# Side-chain substitutions in a minibinder against ribosomal protein uL22

The target is large ribosomal subunit protein uL22: MIQKNKNFATAKAKSIRVSPRKLNLVASFIRNMKVSEALVQLTFSPKRIAKIVKDCLQSAIANAENNLGLDIDRLIITKATVGKSVVMKRIMPRAKGRATRINKFFSNLYITVTEKEDN

The starting binder, 82 residues in three helices, is: DFEALEASIYRVTAKHLHKALRAGGGEADMRQFFKDADREVVPMLKDYFADDADDDEDWEEDIEDLAMLAILRGMSMVAKAQ

Co-folded model of the target and the binder:
Amino acid sequence: MIQKNKNFATAKAKSIRVSPRKLNLVASFIRNMKVSEALVQLTFSPKRIAKIVKDCLQSAIANAENNLGLDIDRLIITKATVGKSVVMKRIMPRAKGRATRINKFFSNLYITVTEKEDN
Amino acid sequence: DFEALEASIYRVTAKHLHKALRAGGGEADMRQFFKDADREVVPMLKDYFADDADDDEDWEEDIEDLAMLAILRGMSMVAKAQ
């Protein structure tokens, strides 16, 4: 059953092992971009952060297509936001008996795709 | 701040992209574009994220990822300005 009274879909990825500042930079890069263009760019750079963001975007697209019947060719990323999650503090051994503190940052990513008319 | 970073990336990307296109825009020219743009964008990102360097175990690896995405974003902005 397809519900046609809304024209957007959202996806959420939780506990992403990327700091909020880094993830937000990527989120800002894809904001207001056509879904097809964003997928091309995220696929072109097949590295850790790009893959994580791509997976979340694909979930939003699947929600839009499968649950709402929206036209993928008209989808635009209208919202891409990042929430801070936990920070895990660890001790990393270093040479000469030294140790340093490191942070393992976790974030949440929220992507909304909205169907828009071509102009 | 972020707006200044984005503007700088756009300017650098536009400079090298136009240079590559004037040279012919072939595969070798585009490969040189990515090399030249990466050389300038990576230091910008290292400066932008400098506060995280000592306590973020993925800092250096992630800079390379962010640089590629930033360059691709800049290319898109230049293409739309045409």
């Amino acid at each position: 059953m397809i519900q046609k009274n809304k024209n957007f879909a959202t996806a959420k990825a939780k506990s992403i092992r990327v700091s909020p500042r880094k993830l937000n930079l990527v989120a800002s890069f894809i904001r207001n971009m056509k879904v097809s263009e964003a997928l091309v760019q995220l696929t072109f750079s097949p590295k850790r952060i790009a893959k994580i963001v791509k997976d979340c975007l694909q979930s939003a697209i699947a929600n839009a297509e499968n649950n709402l019947g929206l036209d993928i060719d008209r989808l635009i990323i209208t919202k891409a936001t990042v929430g801070k999650s936990v920070v895990m503090k660890r001790i990393m051994p270093r040479a000469k008996g030294r140790a340093t503190r490191i942070n393992k940052f976790f974030s949440n990513l929220y992507i909304t795709v909205t169907e828009k008319e071509d102009n | 701040d972020f707006e200044a970073l984005e503007a700088s990336i756009y300017r650098v990307t536009a400079k090298h992209l136009h240079k590559a296109l004037r040279a012919g825009g072939g595969e070798a020219d585009m490969r040189q574009f990515f090399k030249d743009a990466d050389r300038e964008v990576v230091p910008m990102l290292k400066d932008y994220f400098a506060d995280d360097a000592d306590d973020d175990e993925d800092w250096e690896e992630d800079i390379e990822d962010l640089a590629m995405l930033a360059i691709l974003r800049g290319m898109s902005m230049v293409a739309k300005a045409q």

The site centers on a helical surface of the target, where L25, V26, F29, F44, I49 and A50 offer nonpolar contacts. Beside it lies a basic rim of R17, R21, K22, K47 and R48, and a strand carrying I102 to F105. All structures and binding effects here are computed, not measured. Each step makes substitutions in the reference, the best design so far.

## Helices 2 and 3 across the site

In step 1, the predicted effect of L45S with E64D is a large reduction in binding. Binder L45 only grazes target L25, while E64 forms a salt bridge with target K47. The variant cannot be placed reliably on the target. Serine might weaken the packing of helix 2 and aspartate shortens the reach to K47, but this step cannot separate the two.

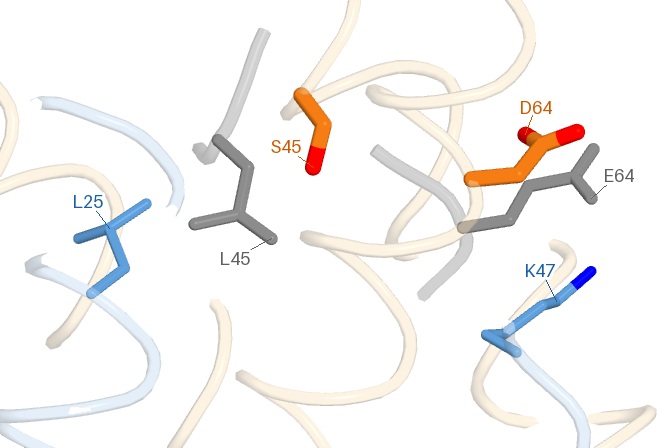
L45S and E64D with target L25 and K47, showing old side chains in gray, new ones in orange and target residues in blue. Each close-up shows one of several predicted models, with close polar atoms joined by dashes; a bond that most other predictions lack is treated as absent in the text.

For F49E, in step 2, the model expects binding to fall steeply. The phenylalanine on helix 2 lies against target R21, K22 and L25, and with glutamate no dependable binding mode emerges. Despite the basic neighbors, this spot probably needs a nonpolar group to cover the leucine and the aliphatic stems of arginine and lysine.

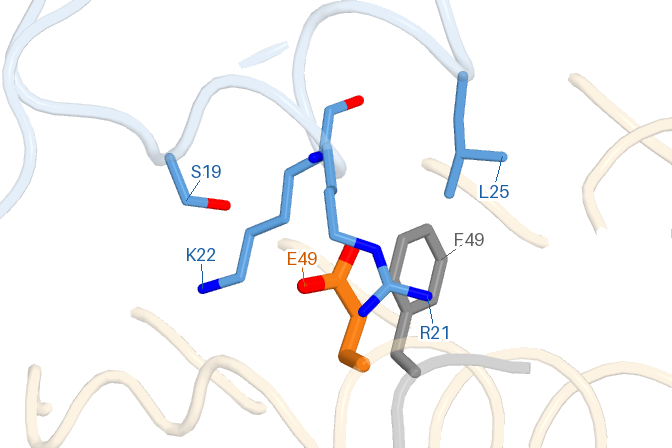
F49E with target S19, R21, K22 and L25.

Swap in M68Y at step 3 and the design ends up a weaker predicted binder. Methionine on helix 3 rests against target F44 and S45, whereas tyrosine keeps only S45, and binder F34 loses F44 too. A flexible chain may fit beside that ring more easily than another rigid ring does.

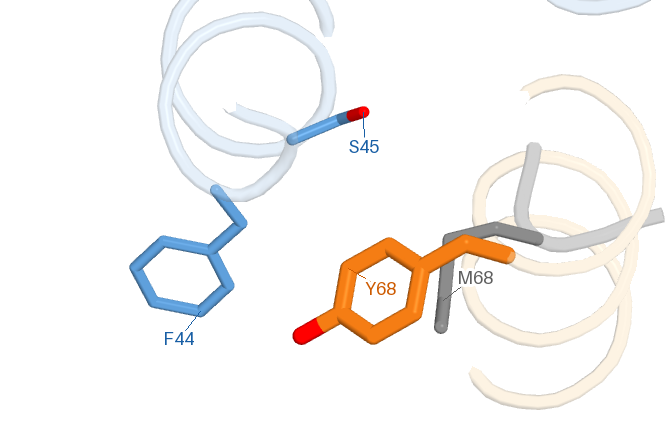
M68Y with target F44 and S45.

In step 4, L69A seems unfavorable to modelled binding. Leucine reaches from helix 3 to target V26, F29, S45 and A50, and alanine retains just F29. Binder F2 and I9 pick up contact with F29, but the small side chain presumably leaves a hydrophobic hollow unfilled.

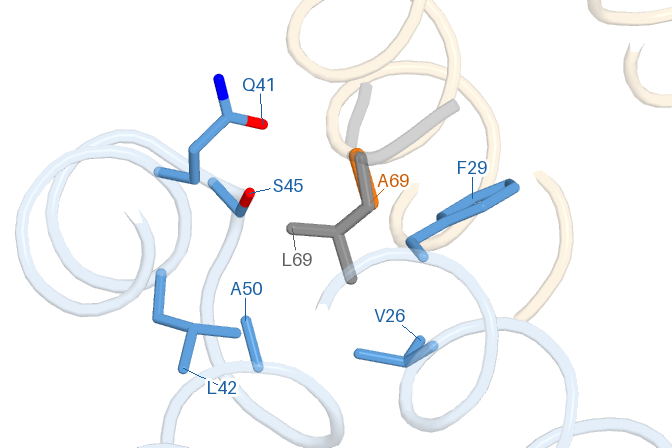
L69A with target V26, F29, S45 and A50.

## Helix 1 and the nonpolar center

The computed effect of E3A, step 5, is neutral. Neither side chain at this helix 1 position holds a contact with the target, which fits the result. A salt bridge appears between binder E57 and target K104 without evident benefit, and the substitution is not kept.

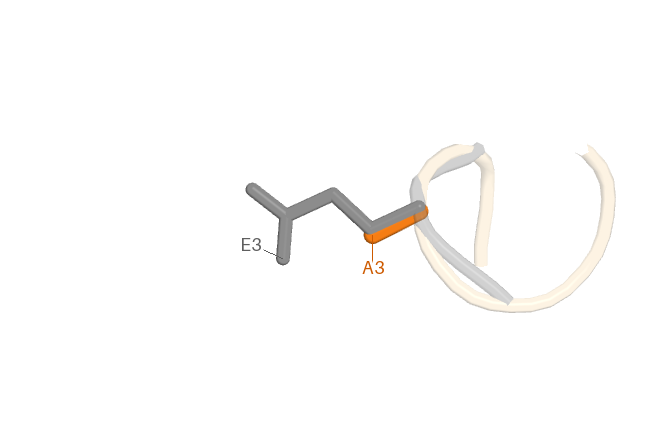
E3A, with no target residue near enough to draw.

For L69I, step 6, the model expects binding to hold. Isoleucine lets go of target S45 but still meets V26, F29 and A50. Set beside alanine, this suggests that nonpolar bulk matters more than where the chain branches. The reference keeps leucine.

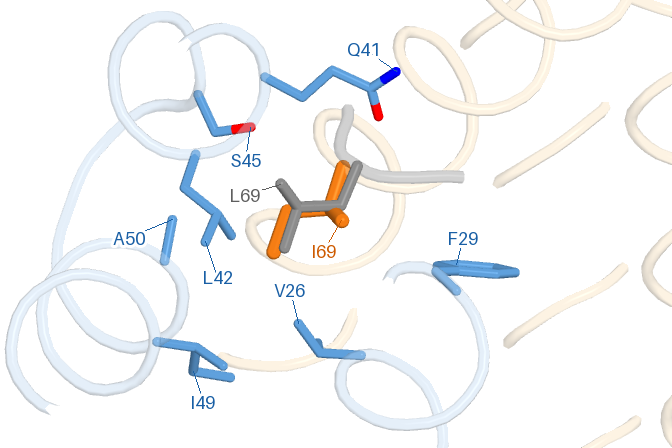
L69I with target V26, F29, S45 and A50.

Put in L5M and F49V at step 7 and predicted binding ends up much weaker. Binder position 5 only brushes target L25 either way, while valine at 49 keeps target K22 and gives up R21 and L25. Binder L45 and Y48 make up some of that packing. Loss of the ring is the likelier cause, in line with F49E, though neither substitution is isolated.

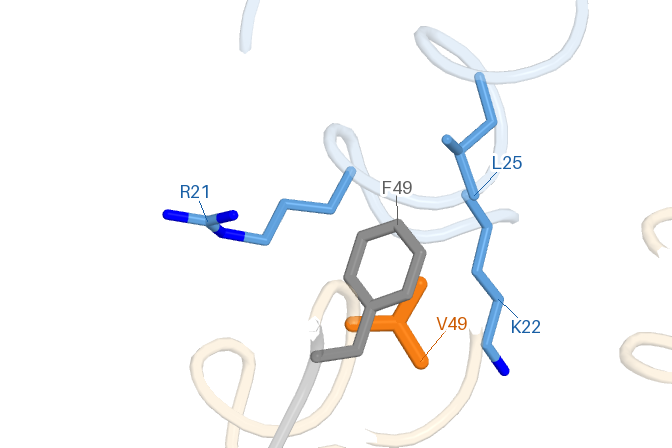
F49V with target R21, K22 and L25.

## Helix 3 around target F29

In step 8, R73W appears favorable to predicted binding, and it joins the reference. Arginine lies on target F29 and hydrogen-bonds to its backbone; tryptophan keeps only the packing, perhaps with a better match of aromatic surfaces. Binder L69 loses F29, but L5 now meets target L25, E6 hydrogen-bonds to target S28, and Y48 settles against target R21, so the benefit may be spread out.

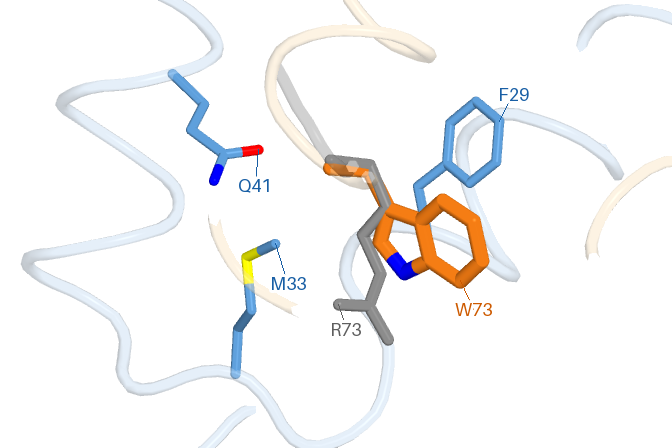
R73W with target F29, M33 and Q41.

Judged against this new reference, the modelled effect of A70I in step 9 is a large reduction in binding. Alanine touches target F29, and isoleucine adds L25, yet the binder's E6 hydrogen bond and Y48 packing disappear. The larger side chain may act as a wedge where the helices need to sit close.

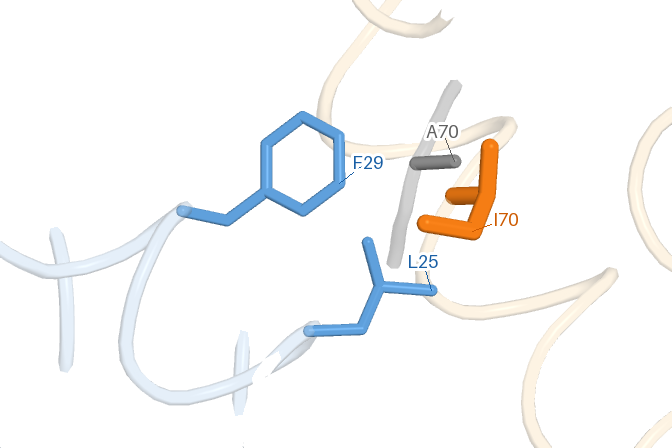
A70I with target L25 and F29.

For W73M with S76Q, step 10, binding is expected to fall sharply. Methionine extends from target F29 to M33 and Q41, while position 76 stays marginal with either side chain. Binder L5 and E6 lose their contacts, as does K80 its salt bridge to target E37. A flexible chain may brace the interface less well than tryptophan, but glutamine could share the blame.

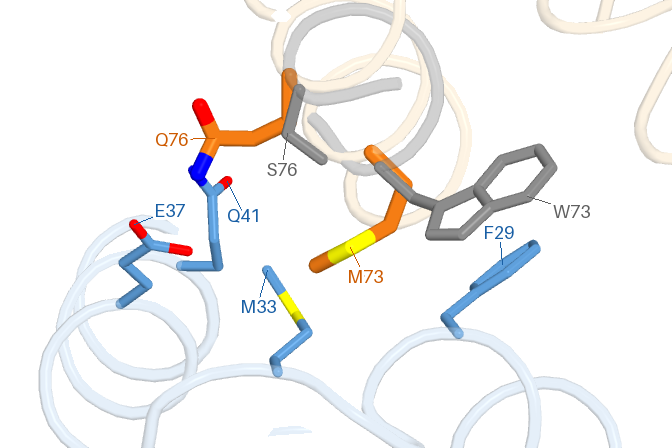
W73M and S76Q with target F29, M33, E37 and Q41.

## The basic rim and the strand

Swap in E64D alone at step 11 and the design is predicted to bind much like the reference, which stays unchanged. The salt bridge to target K47 fades to a glancing contact, so it looks dispensable. That points to L45S as the trouble in step 1, although the reference has changed since.

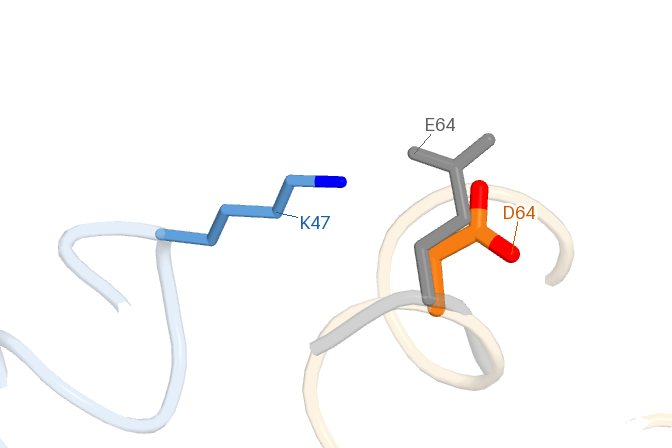
E64D with target K47.

In step 12, D55N seems inconsequential for computed binding and is not kept. Aspartate lies against target I102, whereas asparagine makes a main-chain hydrogen bond to the backbone of target N103. Such a bond needs no particular side chain, and the charge here appears unimportant.

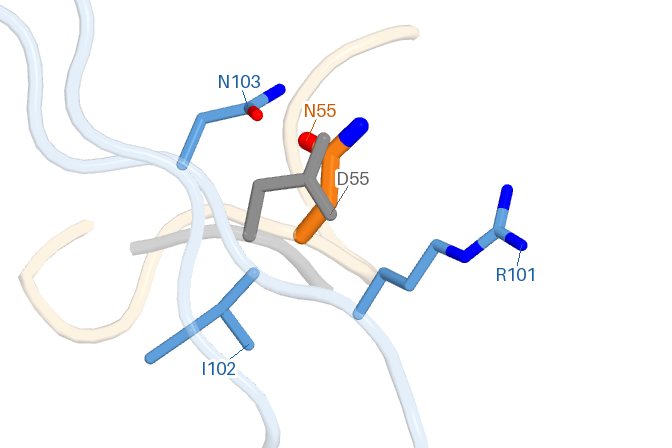
D55N with target R101, I102 and N103.

The predicted effect of D52E, step 13, is an improvement, and it is carried forward. Aspartate on helix 2 only skims target S19, R21 and K22. Glutamate hydrogen-bonds to S19 and forms a salt bridge with R21, which binder D51 now engages as well. The extra methylene plausibly brings the carboxylate within range.

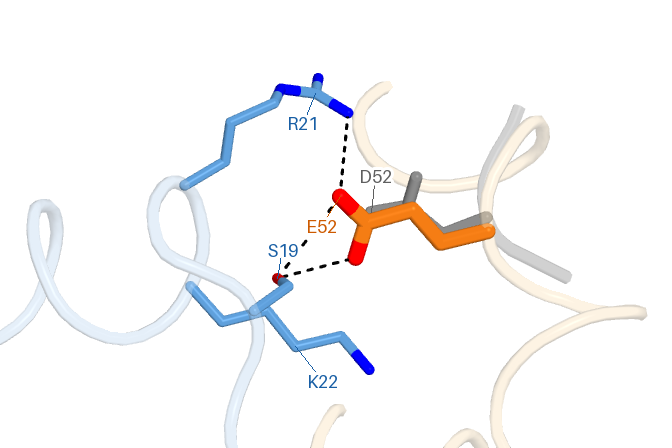
D52E with target S19, R21 and K22.

## The center and its margins

For L69V, step 14, the model expects binding to fall. Leucine in this reference contacts target V26, L42 and A50, but valine reaches only V26, and binder L5 and E6 lose their hold. Since isoleucine is tolerated and alanine is not, insufficient size is a better explanation than branching.

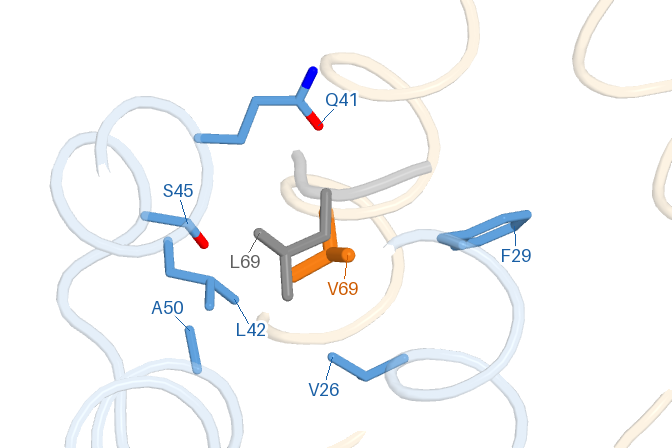
L69V with target V26, F29, L42 and A50.

Bring in F2Q and A70G at step 15 and the design ends up a stronger predicted binder, becoming the reference. Phenylalanine on helix 1 covers target L25 and S28; glutamine keeps L25 and hydrogen-bonds to target N24. Glycine largely withdraws from target F29, which binder L69 regains. Extra room at 70 would fit the A70I result, but either substitution could account for the gain.

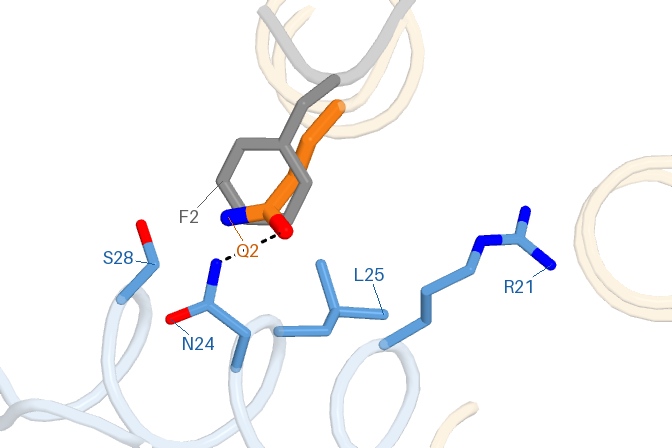
F2Q with target R21, N24, L25 and S28.

In step 16, D54L appears to make little difference to modelled binding and is not kept. Aspartate is only loosely near target R94 and I102, and leucine finds no lasting partner, as one might expect at the edge of an interface.

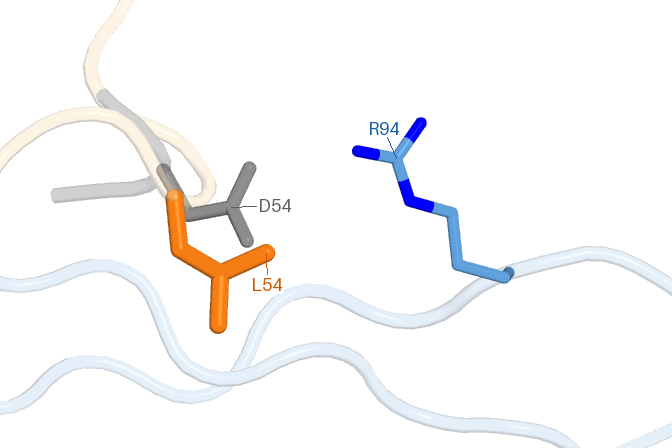
D54L with target R94.

## The whole interface

The best design comes from step 15. It carries F2Q, D52E, A70G and R73W, and is predicted to bind far better than the start.

Its sequence is: DQEALEASIYRVTAKHLHKALRAGGGEADMRQFFKDADREVVPMLKDYFADEADDDEDWEEDIEDLAMLGILWGMSMVAKAQ

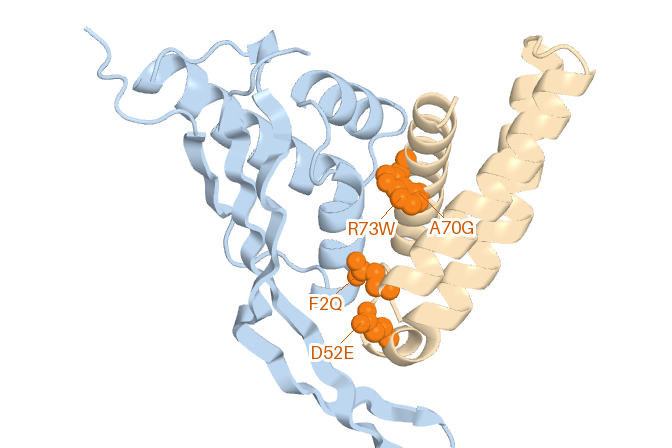
The final complex, with the target in pale blue, the binder in pale orange and side chains that differ from the start as orange spheres.

The predictions favor a closely fitted nonpolar center. On the binder, that means an aromatic ring at 49 against target R21, K22 and L25, leucine or isoleucine at 69 against target V26 and A50, and tryptophan at 73 on target F29. Methionine is preferred to tyrosine at 68, and leucine is probably needed at 45. Position 70 should stay small, and glycine there does well together with glutamine at 2.

Around that center, the predictions favor acidic side chains that reach the basic rim, particularly glutamate at 52. Binder D56, E57, D58 and D62 also form salt bridges, and D65 hydrogen-bonds to the target backbone from R48 to A50, though none of these is tested by substitution. Positions 3, 54, 55 and 64 tolerate the changes tried. The things to avoid are charge or a small side chain at 49, a shortened side chain at 69, and added bulk at 70, even when that bulk touches more of the target.